Mutations of a nanobody designed against a Sel1 repeat protein

Target, a Sel1 repeat family protein from Hyphomicrobiales: MGRIEMNETQMMAASGGKEALYNLGMMYCIGRDVEIDLVSAHKWLNLAALRGNTDAKAARCEISAEMSPEEIAEAQRQARSWLQLH

Starting nanobody (VHH): QLQLVESGGGLVQAGGSMRLSCAASGTVTPKIMGWHRQAPGKQRELVARIFGRFEFIDDSVKGRFTISRDNTKNTVYLQMNSLKVEDTAVYYCAAFVREKVGKIYTYTRYWGQGTQVTVSS

Predicted complex (target, then binder):
């Protein structure tokens, strides 16, 4: 069983599905197939939560406790930028 | 500084169960911990990882393995059920500690010594 490559997961997230956005956020949280990156994780989890994924709300809260205010602000900026393009 | 000590490995018959433990000790408490395994002649592969209450289990062992953590003992567990000969490997505990390098945060990965799991037919 192969895994979804990072590029394919990002393309699926661009379609806007809340589960795909959650899966992408969790990939960055856990570091599956990518390096752990909490800014990216927070961005995608925020977008998933906005679309109604309740697990994403919980995950975002959990990782926020490990992030600096500057990192959270950057993740929020990136989420807003993504929304303007999609 | 962080030290990881695995225990619980050994010999088990196919279809059996085994529980691995990994105790973390040191000056930091890692938020992310997990298990990798390395079969002879193969690359080390991710088996399971836990971040707070969130868990990842690799598809190859989903339904058979579970990961859990006891925060009071700073210990992560891998419960392995319905073991197959293909699960034979050295199992390594891993932990990830967050470090700031300049303005960027990154993770330093720590490994345990490894514990051998051998599944006989």
């Amino acid at each position: 069983m192969g895994r979804i490559e990072m590029n394919e997961t990002q393309m699926m997230a661009a379609s806007g599905g809340k589960e795909a956005l959650y899966n992408l956020g969790m990939m960055y949280c856990i570091g599956r197939d990518v390096e752990i990156d909490l800014v990216s994780a927070h961005k995608w989890l925020n977008l998933a939560a906005l679309r109604g994924n309740t697990d994403a709300k919980a995950a975002r809260c959990e990782i926020s406790a490990e992030m600096s205010p500057e990192e959270i602000a950057e993740a929020q900026r990136q989420a807003r930028s993504w929304l303007q393009l999609h | 500084q962080l030290q990881l000590v695995e225990s619980g490995g050994g010999l088990v018959q196919a279809g059996g169960s085994m529980r691995l433990s990994c105790a973390a000790s040191g000056t930091v408490t890692p938020k992310i911990m997990g298990w990798h395994r390395q079969a002879p002649g193969k690359q080390r592969e991710l088996v399971a990882r836990i971040f707070g209450r969130f868990e990842f289990i690799d598809d190859s062992v989903k339904g058979r393995f579970t990961i859990s953590r006891d925060n009071t003992k700073n210990t992560v567990y891998l419960q392995m059920n319905s073991l197959k000969v293909e699960d034979t490997a050295v199992y390594y505990c891993a932990a990830f500690v967050r470090e700031k390098v300049g303005k960027i945060y990154t993770y330093t990965r720590y490994w345990g010594q490894g514990t051998q799991v051998t599944v006989s037919s």

The target site combines hydrophobic helix residues (M26, C29, I30, L38, V39, A59, I63), loop residues (G31, R32, I36, M67, S68) and several glutamates (E62, E66, E70, E71, E74). The starting nanobody meets it with all three complementarity-determining regions (CDRs). Numbering is sequential along each chain, and all mutations are in the nanobody. The parent sequence is the best design so far. Every structure and outcome here reflects a computational model of the interface rather than an experiment.

1. F54->Y leaves predicted binding unchanged. Either ring at this CDR2 position rests against target M26, A59 and E62. Tyrosine adds a hydrogen bond to the A59 backbone with no evident benefit, and F54 stays.

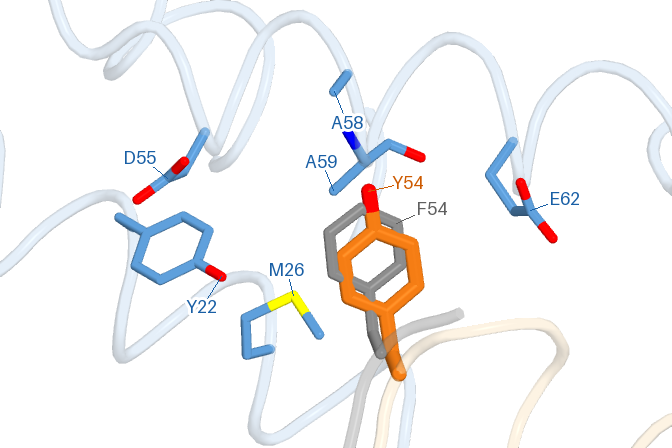
F54->Y, with the old side chain in gray, the new one in orange, and target residues including M26, A59 and E62 in blue. Dashes in these pictures mark polar contacts in a single prediction; the discussion ignores those that don't recur across predictions.

2. With R98->K in CDR3, predicted affinity is about the same. Lysine reproduces the hydrogen bond to the target E66 backbone and the salt bridge to E71, suggesting that either cation serves here. R98 is retained.

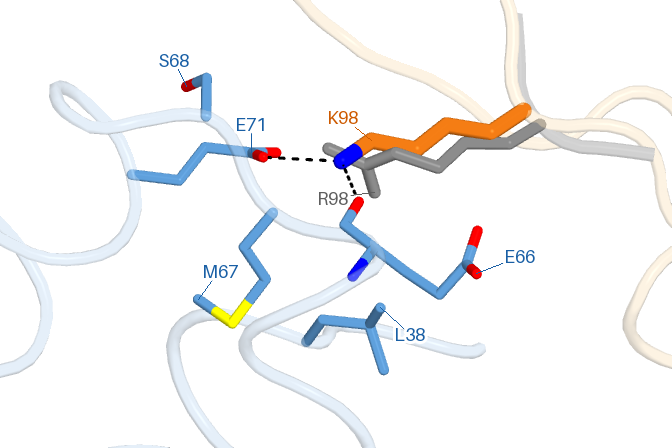
R98->K beside target E66, M67, S68 and E71.

3. I104->F with Y107->W is predicted to improve binding. In CDR3, neither residue at 104 makes a consistent contact, while W107 covers target I36 and L38 as the tyrosine does. Nanobody R49 gains a hydrogen bond to the target G31 backbone. The larger indole may bury the aliphatic pair better, but neither mutation is tested alone. This variant becomes the parent sequence.

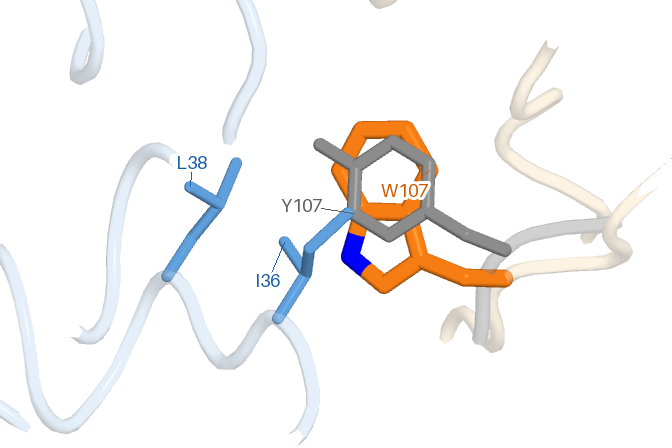
Y107->W beside target I36 and L38.

4. For F51->Y, R53->M and F96->Y together, predicted binding is weaker. The ring at 51 shifts from target C29, I63 and E66 to L38. M53 lies against target E62 without the arginine's salt bridge or backbone hydrogen bond, and residue 96 loses its hold on target I36. Any of these changes could contribute, and none is kept.

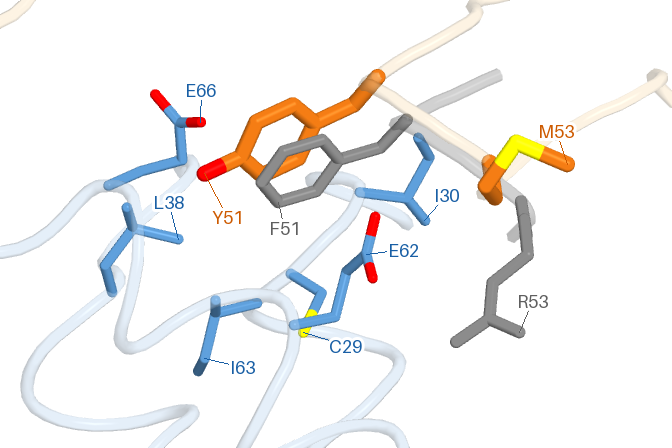
F51->Y and R53->M with target C29, L38, E62, I63 and E66.

5. The variant with K31->H and R53->H is inferior by the score. In CDR1, K31 lies along target E66 and forms a salt bridge, whereas H31 only grazes it. H53 hydrogen-bonds to target E62 but likewise gives up a salt bridge. Histidine, shorter and mostly neutral, replaces neither ion pair, and the variant is dropped.

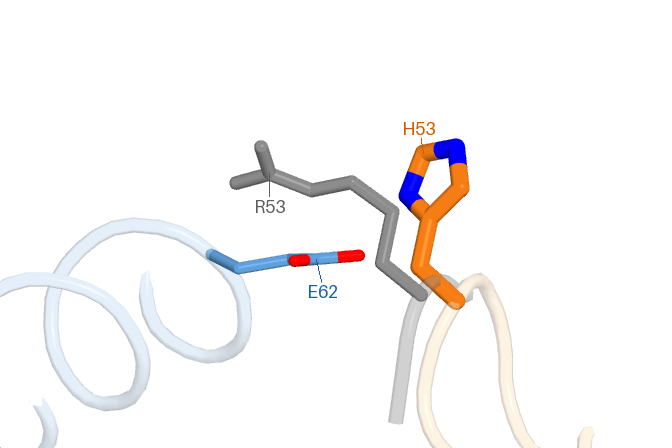
R53->H beside target E62.

6. I32->P with Y105->G has little effect on predicted binding. Proline preserves the CDR1 contact with target I36. Glycine removes the CDR3 ring from target S68 and E71, but a backbone hydrogen bond to E71 appears and may compensate. The parent sequence stands.

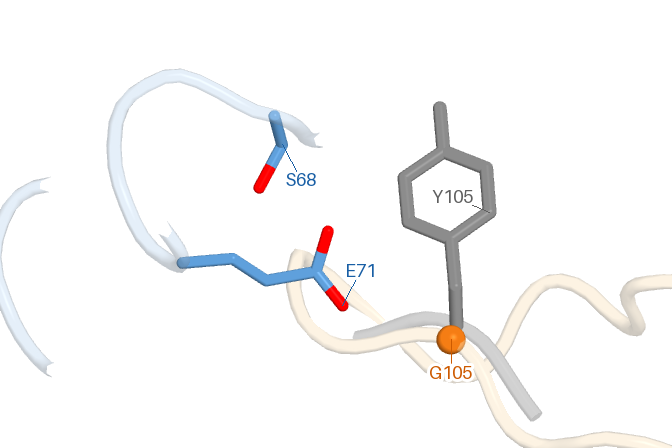
Y105->G beside target S68 and E71.

7. After R53->F and F54->Y, predicted affinity is similar. F53 exchanges polar bonds to target E62 for packing, while Y54 leaves E62 and bonds to the target A59 backbone. Nanobody R98 moves its salt bridge from target E71 to E66, and F104 reaches target V39. Gains and losses may cancel, and neither mutation is adopted.

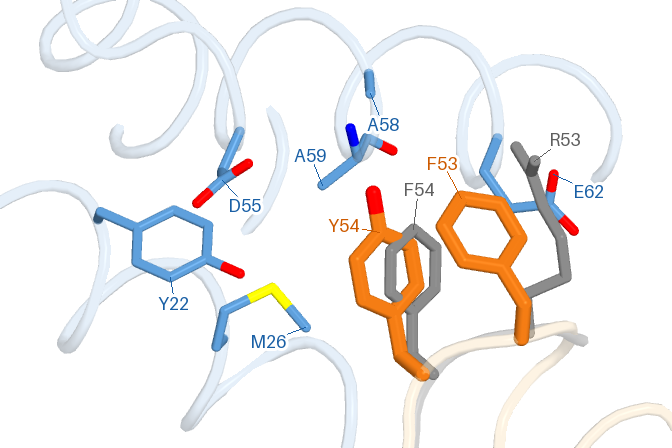
R53->F and F54->Y with target M26, A59 and E62.

8. F51->V, F56->E and R98->H are together predicted to impair binding severely. In the parent sequence, F51 contacts target C29, I63 and E66, F56 covers target I30 and R32, and R98 touches target L38 and pairs with E71. The variant cannot be placed reliably, so its contacts are unknown. Removing two rings and a cation while adding an acid near an acidic site is a plausible cause. It is discarded.

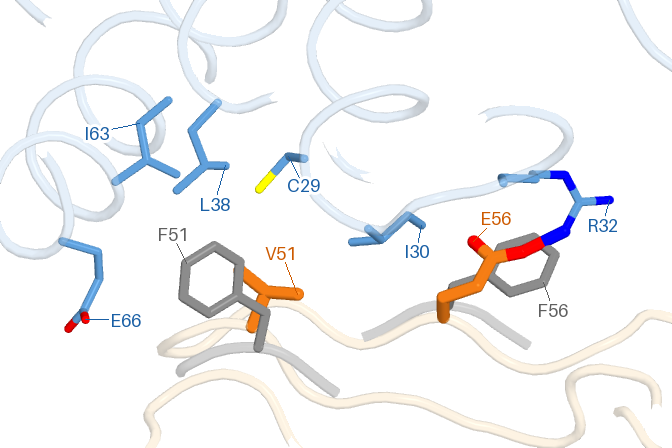
F51->V and F56->E with target C29, I30, R32 and I63.

9. With K31->H alone, predicted binding is reduced. The salt bridge to target E66 again gives way to a marginal contact. This suggests that the lysine's reach and charge matter, and their loss could account for variant 5. K31 stays.

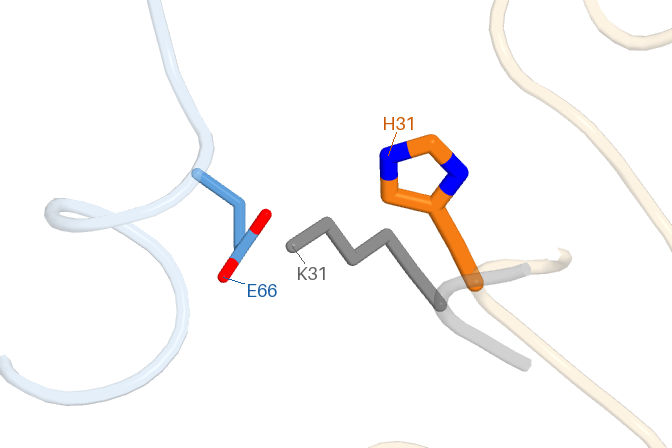
K31->H beside target E66.

10. R53->K leaves predicted binding essentially unchanged. Lysine scarcely reaches target E62, losing both the salt bridge and the backbone hydrogen bond. This ion pair therefore seems dispensable, although the parent sequence keeps R53.

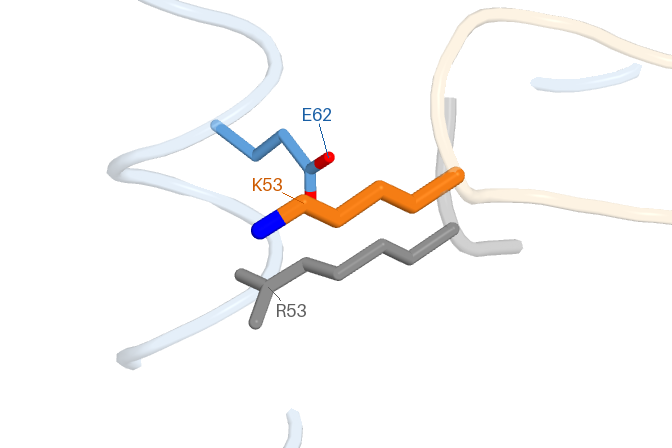
R53->K beside target E62.

11. For F51->Y, G52->L and K100->I, predicted affinity is higher. G52 hardly meets target E62, whereas leucine lies against both E62 and E66. Y51 only brushes target C29, I30, L38 and E66, and residue 100 has no persistent contact before or after. Leucine may fill a gap beside the glutamates' methylene groups, though its effect is not isolated. All three mutations are carried forward.

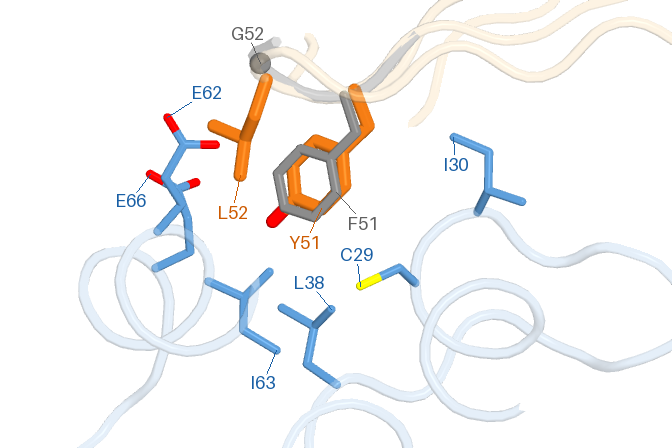
F51->Y and G52->L with target C29, I30, L38, E62 and E66.

12. R53->S is superior by the score. Arginine's packing and salt bridge with target E62 are replaced by two hydrogen bonds to that residue, one through the backbone. A short polar side chain may engage the glutamate at less cost in flexibility than a long one. S53 joins the parent sequence.

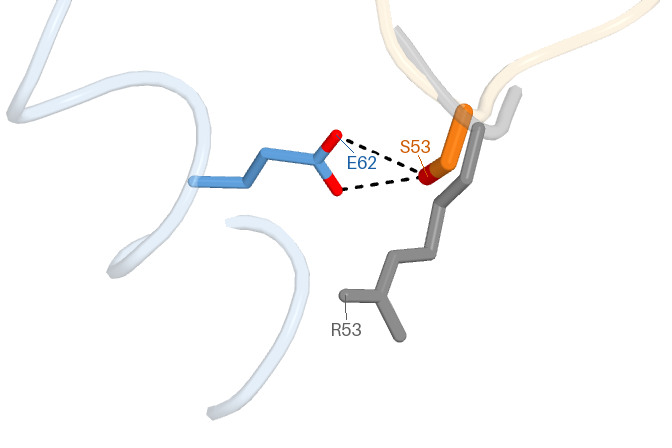
R53->S beside target E62.

13. With R49->N and L52->W, predicted binding is far weaker. In the parent sequence, R49 rests on target I30 and bonds to its backbone, while L52 fits against target E62, I63 and E66. No dependable bound arrangement emerges for the variant, which is rejected. Asparagine may be too short, or tryptophan too bulky.

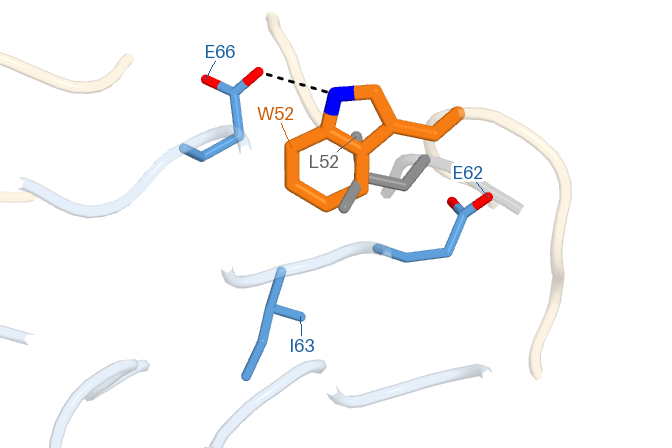
L52->W beside target E62, I63 and E66.

14. R49->Y with I50->L lowers predicted affinity. Tyrosine still touches target I30 but lacks the hydrogen bond to its backbone, and residue 50 loses a faint contact there. Nanobody K31 stops packing against target E66, and R98 switches from target E71 to E66. Arginine may be better shaped to reach the backbone carbonyl, though the mutations are not separated. Neither is kept.

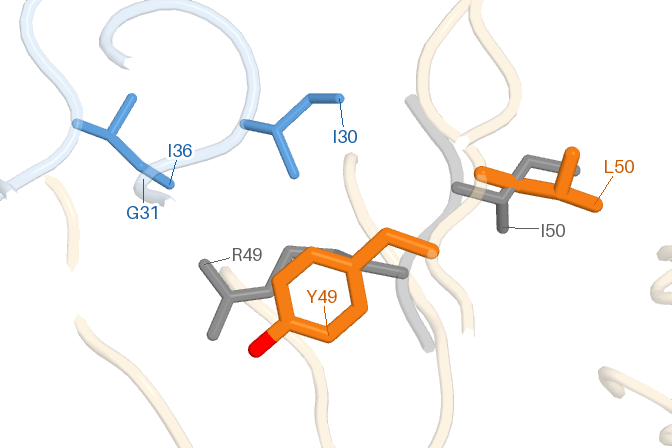
R49->Y and I50->L with target I30, G31 and I36.

15. When I32->A is combined with F96->H, predicted binding is improved. Alanine largely withdraws from target I36, while histidine keeps a ring against it. Elsewhere, nanobody Y51 gains a hydrogen bond to target E66, and F54 leaves target E62. The local contacts do not explain the gain, which may reflect a shift in how CDR2 sits. Both mutations enter the parent sequence.

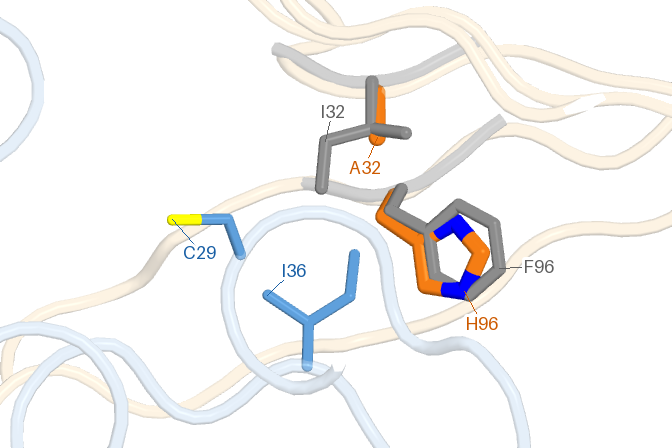
I32->A and F96->H with target C29 and I36.

16. H96->M with K103->R gives comparable predicted affinity. Methionine maintains contact with target I36, and arginine keeps the backbone hydrogen bond to target S68 and the packing against E70. A new salt bridge from nanobody R109 to target E35 brings no net advantage, so the parent sequence is retained.

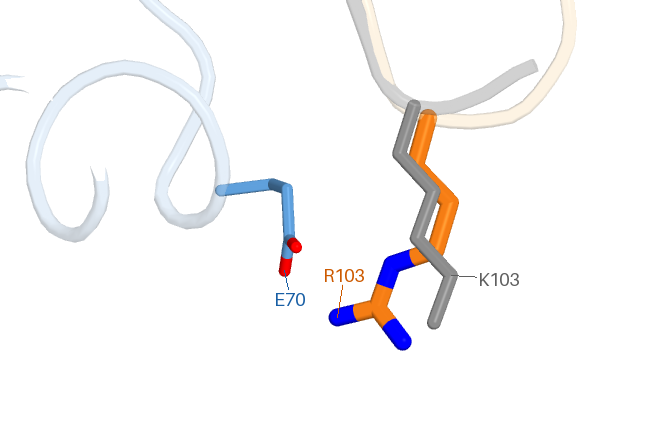
K103->R beside target E70.

17. After K103->G, predicted binding is unchanged. Contact with target E70 disappears, but the backbone hydrogen bond to target S68 persists. The side chain thus appears to add little, and the mutation is not adopted.

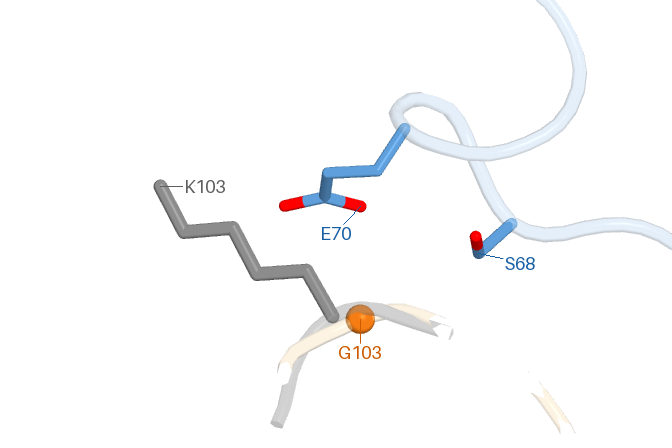
K103->G beside target S68 and E70.

18. F54->L, R98->K and Y105->F are jointly predicted to impair binding. Leucine keeps target M26 and C29 but no longer reaches A59 or I63. K98 pairs with target E66 instead of E71, and F105 retains the tyrosine's contacts while adding target M67. Since R98->K is neutral in variant 2, poorer coverage by residue 54 is a likely, though unisolated, cause. The variant is set aside.

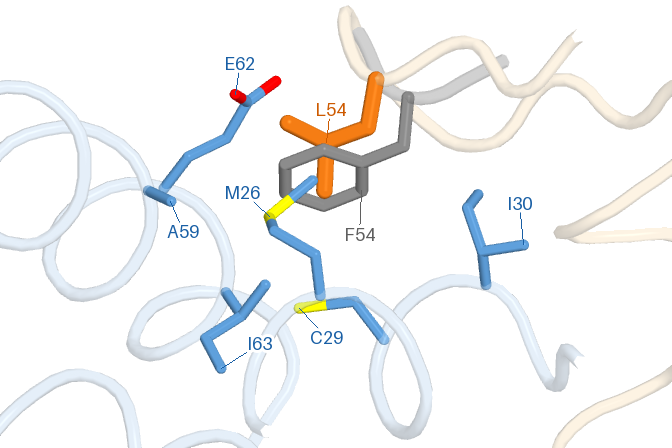
F54->L among target M26, C29, A59 and I63.

19. With L52->V and F54->Y, predicted affinity is much lower. Valine holds target E62 but loses I63 and E66. Y54 leaves target C29 and I63 and hydrogen-bonds to E62. Nanobody Y51 gains contact with target C29 but loses its bond to E66, and S53 loses its backbone bond to target E62. F54->Y is tolerated in earlier backgrounds, so the shorter residue 52, or the combination, probably unsettles CDR2. Neither mutation is kept.

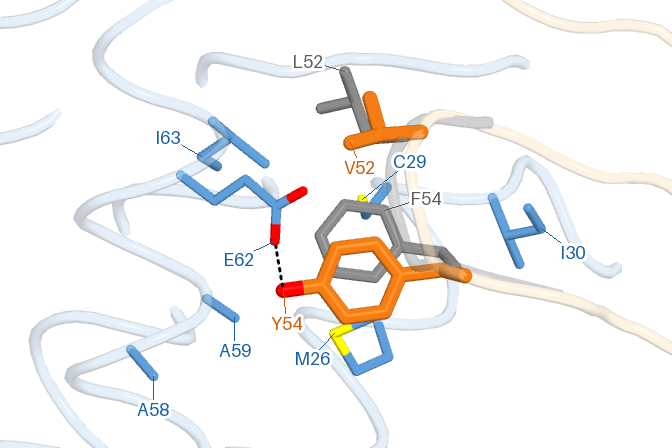
L52->V and F54->Y with target M26, C29, A59, E62 and I63.

Variant 15 is the best overall, with a confidently modelled interface and far stronger predicted binding than the start. It carries I32->A, F51->Y, G52->L, R53->S, F96->H, K100->I, I104->F and Y107->W.

Final sequence: QLQLVESGGGLVQAGGSMRLSCAASGTVTPKAMGWHRQAPGKQRELVARIYLSFEFIDDSVKGRFTISRDNTKNTVYLQMNSLKVEDTAVYYCAAHVREIVGKFYTWTRYWGQGTQVTVSS

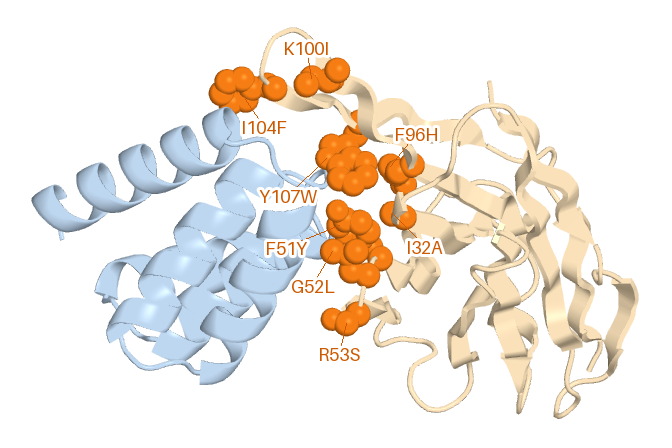
The final complex, with the target in pale blue, the nanobody in pale orange, and side chains that differ from the start as orange spheres.

The predictions favor a binder that covers the target's hydrophobic patch and engages selected glutamates. In CDR2, this means arginine at 49 for the target I30 and G31 backbone, leucine at 52 against target E62, I63 and E66, and a small polar serine at 53 for target E62. Aromatic residues complete the loop, with Y51 at target L38 and E66, F54 across target M26, C29, A59 and I63, and F56 on target I30 and R32.

Outside CDR2, the favored design has long cations at 31 and 98 for target E66 and E71, rings at 96 and 107 over target I36, and F104 against target V39 and nearby glutamates. Nanobody positions 32, 103 and 105 appear more tolerant. The predictions argue against histidine at 31 and, on the evidence of combined mutations, against replacing R49, resizing L52 or stripping the rings from CDR2. An extra hydrogen bond or salt bridge does not by itself ensure higher predicted affinity.